Researcher: The target is a Bacillus protein containing an endospore appendages core domain: MTISNLTCCSYKKIVQDRICTAWSITGGEIGVQTIYSNNFSKNITASGFIKYQIGTNEITVDFFQGTTVIDSITLQPQSSGTFTVKGFTHIQIVTATGLHQGEFCMTLSYPLQ

The starting design is a 63-residue minibinder: SEELRKAILEMMRIVLAEAKTEEELERLIEEHAEELRALGVSDEKIEFVAFRFRAAVKFARNN

This is the structural model for those sequences.
């Protein structure tokens, strides 16, 4: 009988949270809104999508890790984008003037501690 | 375009790392705006990018 050393088998529990929300920004000259902030200081991985449903101009979605931008998505009206991003602390949407609306969903994964 | 997106992302990283004062922030924005114009980017989009950079710096200072 070969004993697989069960004490060497670290079982990493991964917690997954799903966040879905509508977002709506009415820009004066420019619209800016933080749609997610993470205050946990955890190793977070997220996969999800952003849908841009109403508006007439390109929008940008910026992913930040603290003071550093780590990724960006640019969306045209009536389009969507998917993302897989690690280690971000907040997500910010930047729009032109006027009403911009859509949906945002992501699944956050992080180790249980 | 994907190449332009990557260039703008890199410009934003530089601005976040190097802009220590409001004067330096606006100088860097102006330098990158000239670069974007040379690439054929419209004045409207350049203005939008400048606002993105200012918003990113403002938020980074608060977090």
């Amino acid at each position: 009988m070969t004993i697989s050393n069960l004490t060497c088998c670290s079982y990493k529990k991964i917690v997954q949270d799903r966040i879905c929300t509508a977002w709506s920004i009415t820009g004066g000259e420019i619209g800016v809104q933080t749609i997610y902030s993470n205050n946990f200081s955890k190793n977070i991985t997220a996969s999800g999508f952003i849908k841009y449903q109403i508006g007439t101009n390109e929008i940008t979605v910026d992913f930040f890790q603290g003071t550093t931008v780590i990724d960006s998505i640019t969306l045209q009206p009536q389009s969507s984008g998917t993302f897989t991003v690690k280690g971000f602390t907040h997500i910010q949407i930047v729009t032109a003037t006027g009403l911009h609306q859509g949906e945002f969903c992501m699944t956050l994964s992080y180790p249980l501690q | 375009s994907e190449e332009l997106r990557k260039a703008i992302l890199e410009m934003m990283r530089i601005v976040l790392a190097e802009a220590k004062t409001e004067e330096e922030l606006e100088r860097l924005i102006e330098e990158h705006a000239e670069e974007l114009r040379a690439l054929g980017v419209s004045d409207e989009k350049i203005e939008f990018v400048a606002f993105r950079f200012r918003a990113a710096v403002k938020f980074a200072r608060n977090n």

Where do they meet?

Modeller: All structures and outcomes here are computed from modelled interfaces, not measured. Binder helices 1 and 3 lie against the target's strands and neighbouring loops. On helix 1, Leu9, Met12 and Leu16 gather around target Val69, while Arg5 pairs with target Asp71. On helix 3, Arg52 reaches target Asp62, with Phe48, Phe51 and Phe59 supplying nonpolar contact.

Researcher: Does L9S+R52Y make this a weaker binder?

Modeller: Yes, it is predicted to be weaker, with no reliable docking. Binder Leu9 rests on target Val69 and Asp71. Binder Arg52 lies over target Thr60 and Val94, salt-bridges Asp62 and hydrogen-bonds to Ser72. Serine offers less nonpolar surface and tyrosine lacks the charge, so either could be responsible.

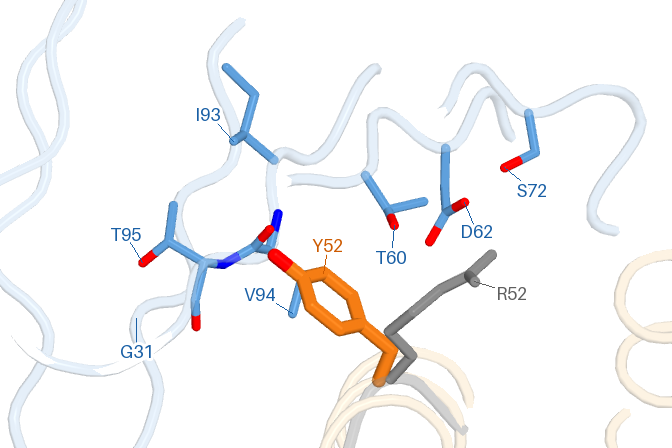
R52Y overlaid on the earlier pose near target Thr60, Asp62 and Val94, with the old side chain gray, the new one orange and target residues blue. Here and below, any dashes link polar atoms that lie close in one sampled model; the text follows the consensus of the predictions, so the two can differ.

Researcher: Could E44D+F48I boost affinity?

Modeller: No, predicted binding stays about level. Binder Glu44 only grazes target Asn57, and the shorter aspartate makes no lasting contact. Binder Phe48 sits against target Val94 and Thr95, whereas isoleucine just brushes Ile30, Val94 and Ala96. Binder Met12 trades target Asp62 for Phe64, and binder Phe51 gains target Val32, which may compensate. Neither mutation is kept.

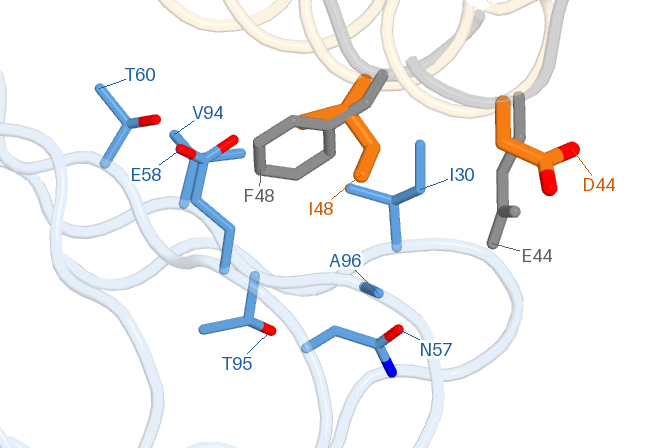
F48I and E44D near target Asn57, Val94 and Thr95.

Researcher: Describe how K58E binds compared with the running best.

Modeller: It is expected to bind about equally. Position 58 on helix 3 has no sustained target contact as lysine or glutamate, which probably explains why reversing its charge matters little. The starting design stays.

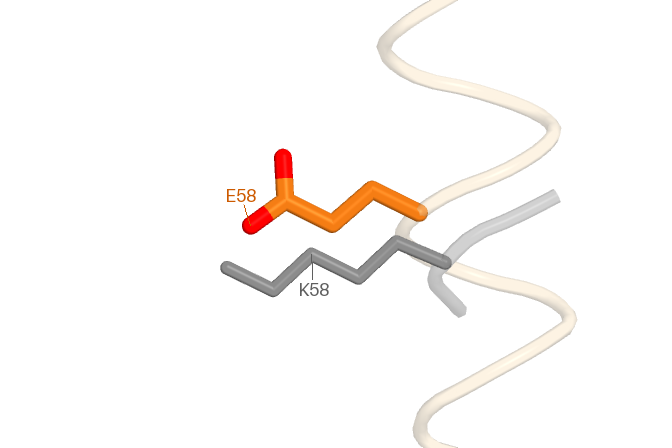
K58E, with no target residue close enough to draw.

Researcher: Does R13G+K45R improve recognition of the target?

Modeller: No, predicted recognition worsens, and the placement becomes uncertain. Binder Arg13 hydrogen-bonds to the backbone of target Val69, and binder Lys45 pairs with target Glu58. Arginine preserves the charge at 45, but glycine removes the side chain at 13 and tends to loosen helices, making it the likelier cause.

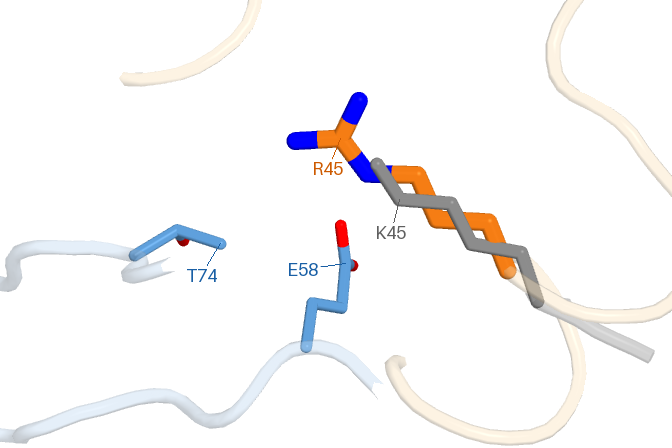
K45R near target Glu58 and Thr74.

Researcher: Would E44S+R52E weaken binding?

Modeller: Yes, in the prediction, which finds no dependable pose. Binder Glu44 has little contact to lose. Glutamate at 52, however, would put a negative charge beside target Asp62, plausibly turning attraction into repulsion.

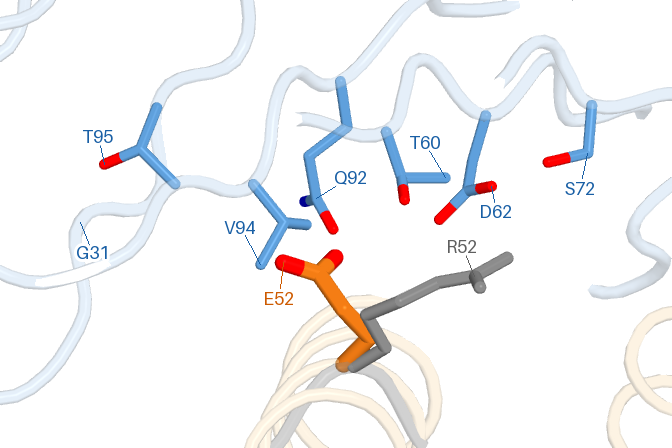
R52E overlaid on the earlier pose near target Thr60, Asp62 and Ser72.

Researcher: Could R52L strengthen binding?

Modeller: No, it likely reduces binding, and the model cannot settle on a placement. Leucine could offer nonpolar surface to target Val94, but cannot replace the bonds to Asp62 and Ser72. As a lone mutation, it suggests that the arginine's reach and charged tip matter.

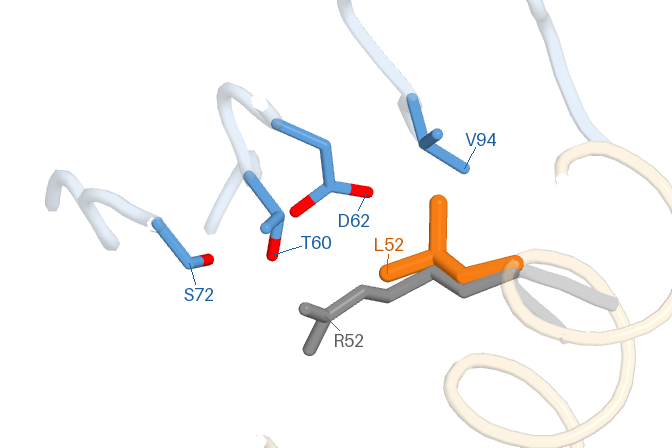
R52L overlaid on the earlier pose near target Asp62, Ser72 and Val94.

Researcher: How does L16R+F48I compare with the running best?

Modeller: It is predicted to bind more weakly, without a trustworthy pose. F48I is tolerated alongside E44D, so suspicion falls on position 16. There leucine covers target Val69, a nonpolar contact that a charged arginine probably suits poorly.

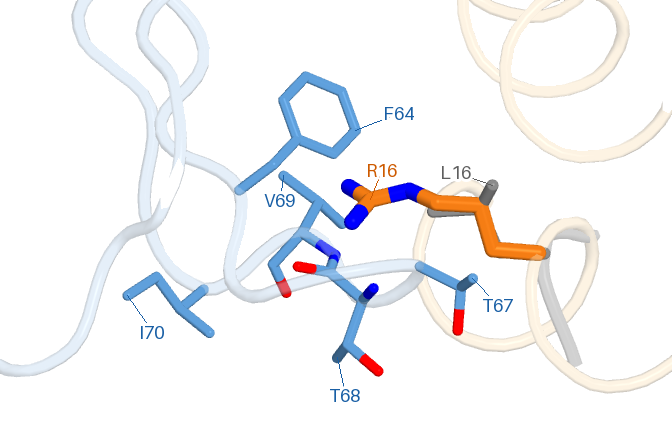
L16R overlaid on the earlier pose near target Phe64, Thr68 and Val69.

Researcher: Does I29V+F59L give better recognition?

Modeller: Yes, predicted recognition improves, and this candidate becomes the running best. Position 29, on helix 2, stays off the interface. Binder Phe59 touches target Thr34 and His90, while leucine touches Phe64 and His90. Binder Leu16 also gains target Phe64, and binder Asn63 now contacts and hydrogen-bonds to target His90. The smaller leucine may let the helices settle better, though I29V could contribute indirectly.

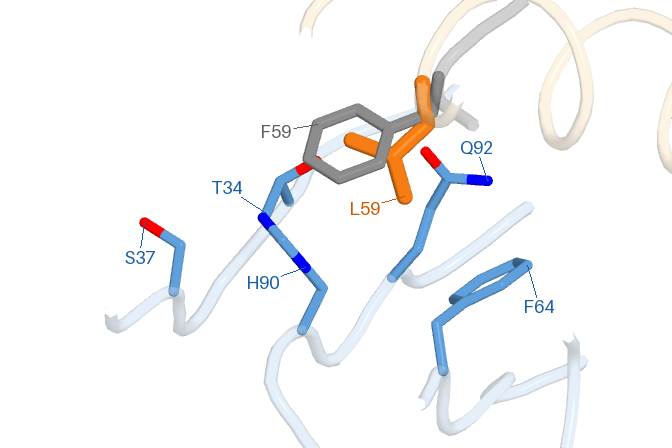
F59L near target Thr34, Phe64 and His90.

Researcher: Is the binder weaker with V49A?

Modeller: Yes, it is predicted to be far weaker, with no convincing docking. Binder Val49, on helix 3, has no regular contact with the target, so the contacts don't explain this. The binder's own packing may be involved.

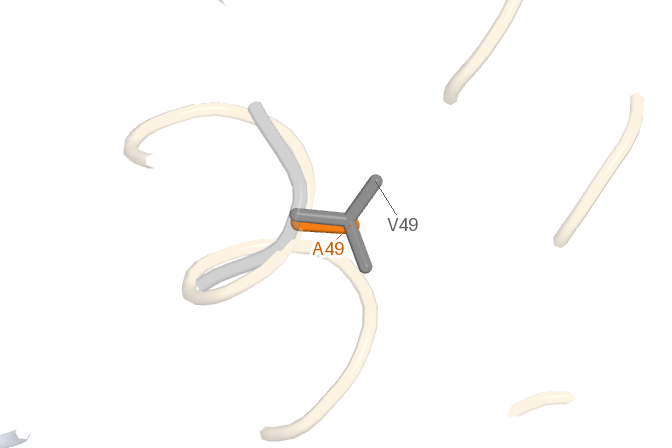
V49A, with no target residue close enough to draw.

Researcher: Could R5K+M12N+R52Y+L59Q raise affinity?

Modeller: No, predicted binding falls sharply and the pose is unresolved. Binder Arg5 pairs with target Asp71 and bonds to the Ser72 backbone, which lysine may not reproduce. Polar residues replace binder Met12, on target Val69, and binder Leu59, on target Phe64 and His90. Tyrosine gives up the bridge to target Asp62. No single mutation can be blamed.

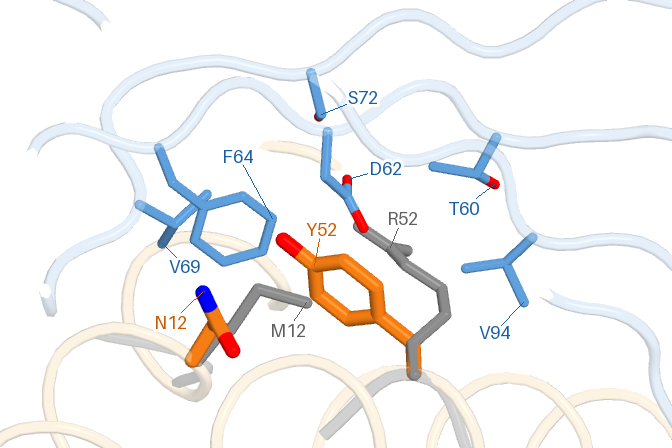
R52Y and M12N overlaid on the earlier pose near target Asp62, Phe64 and Val69.

Researcher: Describe how R52I binds relative to the running best.

Modeller: Far more weakly, according to the prediction, and with no secure placement. Like leucine, isoleucine is short and uncharged. It presumably cannot both cover target Thr60 and Val94 and satisfy Asp62, as arginine does.

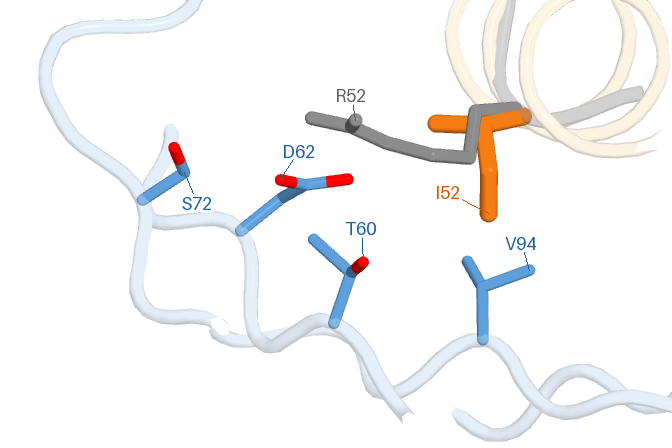
R52I overlaid on the earlier pose near target Thr60, Asp62 and Val94.

Researcher: Does M12Q+L16F+K45T+A60E improve recognition?

Modeller: No, predicted recognition is much worse, and no clear pose emerges. Glutamine makes the contact with target Val69 more polar, and phenylalanine may crowd the spot where binder Leu16 meets target Phe64, Thr68 and Val69. Threonine replaces a lysine that now only skims target Glu58, while glutamate brings bulk and charge against target Thr67. Their effects cannot be separated.

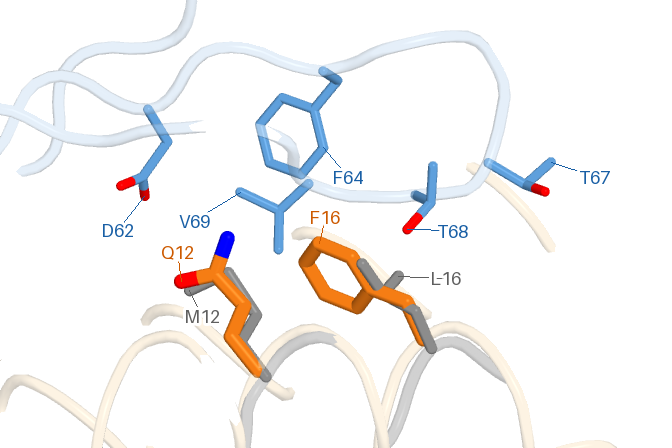
L16F and M12Q overlaid on the earlier pose near target Phe64, Thr68 and Val69.

Researcher: Might F48Y+L59I make this a weaker binder?

Modeller: Yes, much weaker in the model, with the docking in doubt. Binder Phe48 now lies against target Ile30, Val94 and Thr95, where an added hydroxyl may not fit. Isoleucine branches nearer the backbone than leucine and could sit poorly on target Phe64 and His90. Either might account for the drop.

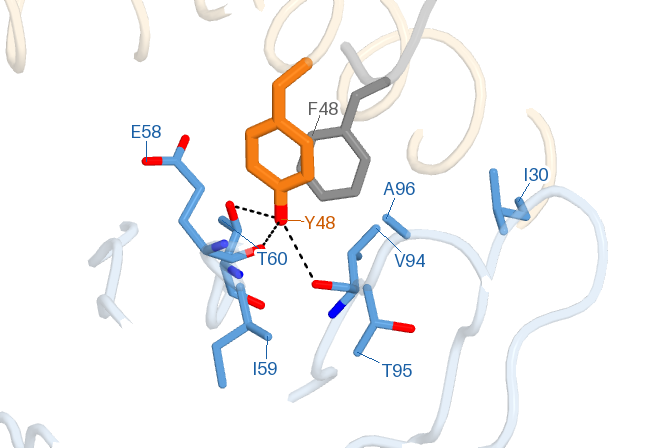
F48Y near target Ile30, Val94 and Thr95.

Researcher: Could A60V boost affinity?

Modeller: Yes, the predicted gain is large, and Val60 joins the running best. Near the end of helix 3, both alanine and valine rest on target Thr67, in a loop. Valine's extra methyl groups may fill that space more snugly, although no new partner appears to explain so large a gain.

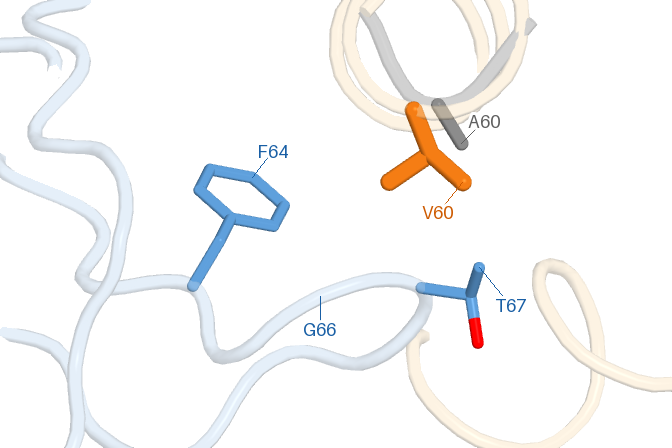
A60V near target Phe64, Gly66 and Thr67.

Researcher: How does F51N bind compared with the running best?

Modeller: It is expected to bind far more weakly, and cannot be placed reliably. Binder Phe51 covers target Ile30, Val32 and Val94. A small, polar asparagine would probably leave that hydrophobic patch poorly covered.

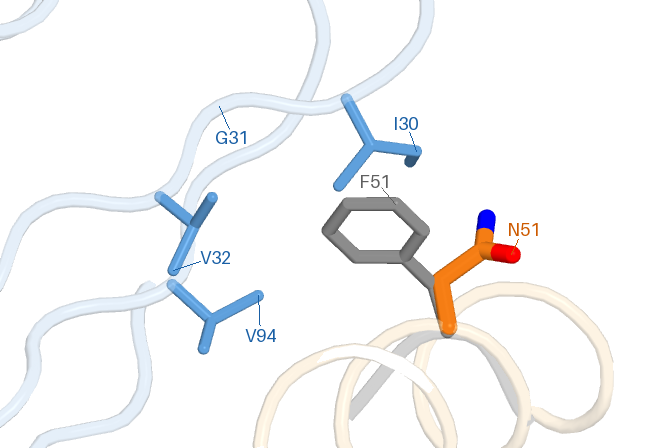
F51N overlaid on the earlier pose near target Ile30, Val32 and Val94.

Researcher: Does D43E+F51N confer better recognition?

Modeller: No, predicted recognition is far worse, again without a settled pose. Binder Asp43, on helix 3, makes no consistent target contact, and glutamate keeps its charge. Losing the ring at 51 is enough to explain the result, so Phe51 stays.

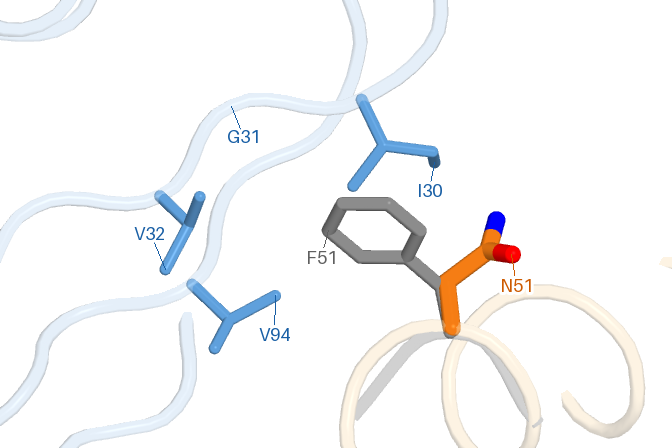
F51N overlaid on the earlier pose beside target Ile30, Gly31, Val32 and Val94.

Researcher: Does E31K+F48H+V49A+K58E weaken binding?

Modeller: Not weaker but stronger, by prediction, and all four mutations carry forward. Histidine at 48 retains phenylalanine's contacts with target Val94 and Thr95, and its polar ring adds a hydrogen bond to Thr60. Binder Glu44 now bonds to target Asn57 and binder Ala55 meets target Val32, although binder Glu47 comes close to the like-charged target Glu29.

Positions 31, 49 and 58 remain off the interface. His48 is a plausible contributor, but no candidate isolates it. V49A, so damaging alone in an earlier design, is accommodated here for reasons the contacts don't reveal.

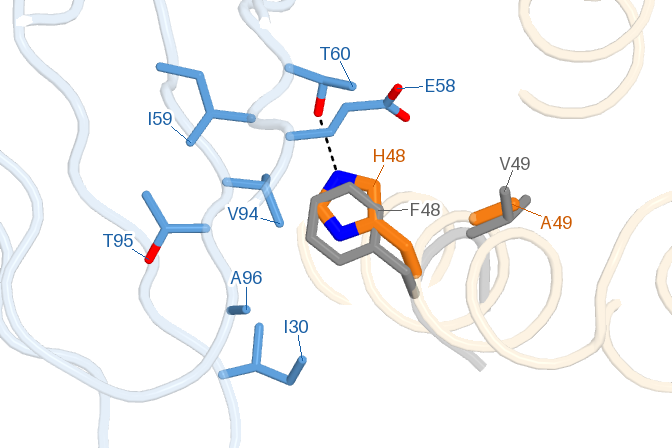
F48H and V49A, with target Thr60, Val94 and Thr95.

Researcher: Could K45R increase affinity?

Modeller: No, binding likely stays level, so Lys45 remains. Arginine turns a glancing contact with target Glu58 into a salt bridge, but water may compete for that pair and leave little net benefit. This also supports R13G as the main problem in the earlier R13G+K45R candidate.

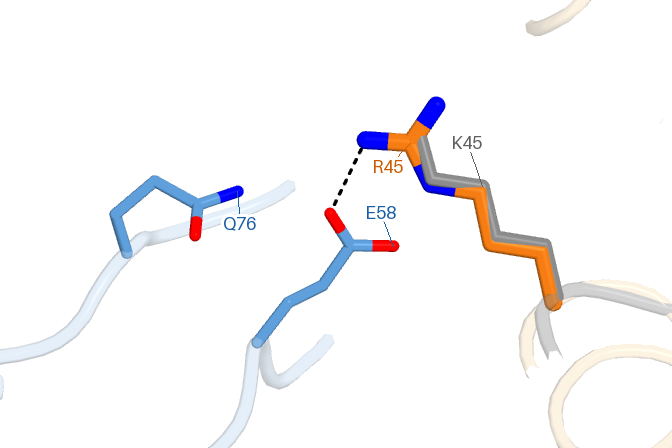
K45R near target Glu58 and Gln76.

Researcher: Which design is best overall?

Modeller: The one carrying I29V+E31K+F48H+V49A+K58E+F59L+A60V. It has a confidently modelled interface and is predicted to bind far better than the start: SEELRKAILEMMRIVLAEAKTEEELERLVEKHAEELRALGVSDEKIEHAAFRFRAAVELVRNN

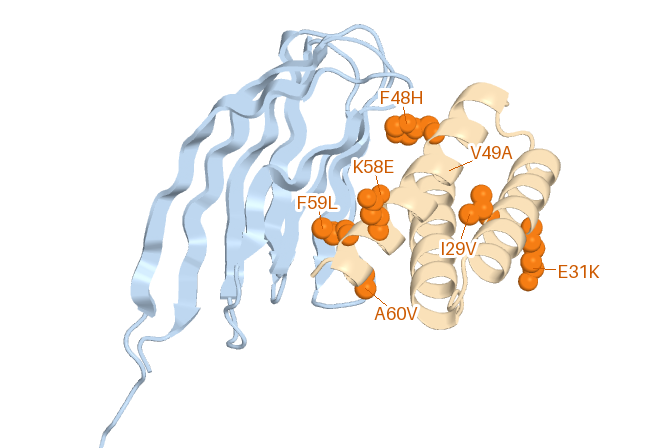
The whole final complex, with the target pale blue, the binder pale orange and side chains that differ from the start as orange spheres.

Researcher: What does this target want from a binder?

Modeller: The predictions favor arginine at binder position 52, bridging to target Asp62 while lying over Thr60 and Val94, and phenylalanine at 51, by target Ile30. Both have support from single mutations, as does valine over alanine at 60, against target Thr67.

From combined mutations, they favor leucine at 59, against target Phe64 and His90, and histidine at 48, which can both pack and bond to target Thr60. On helix 1, they favor keeping nonpolar Leu9, Met12 and Leu16 around target Val69, flanked by Arg5, which pairs with target Asp71, and Arg13, which bonds to the target backbone.

They argue against uncharged or acidic residues at 52 and a small polar one at 51, and less firmly against glycine at 13 or a charge at 16. Reversing the charge at 58 or adding a salt bridge at 45 offers little alone, while even a position off the interface, such as 49, needs judging in the context of the whole binder.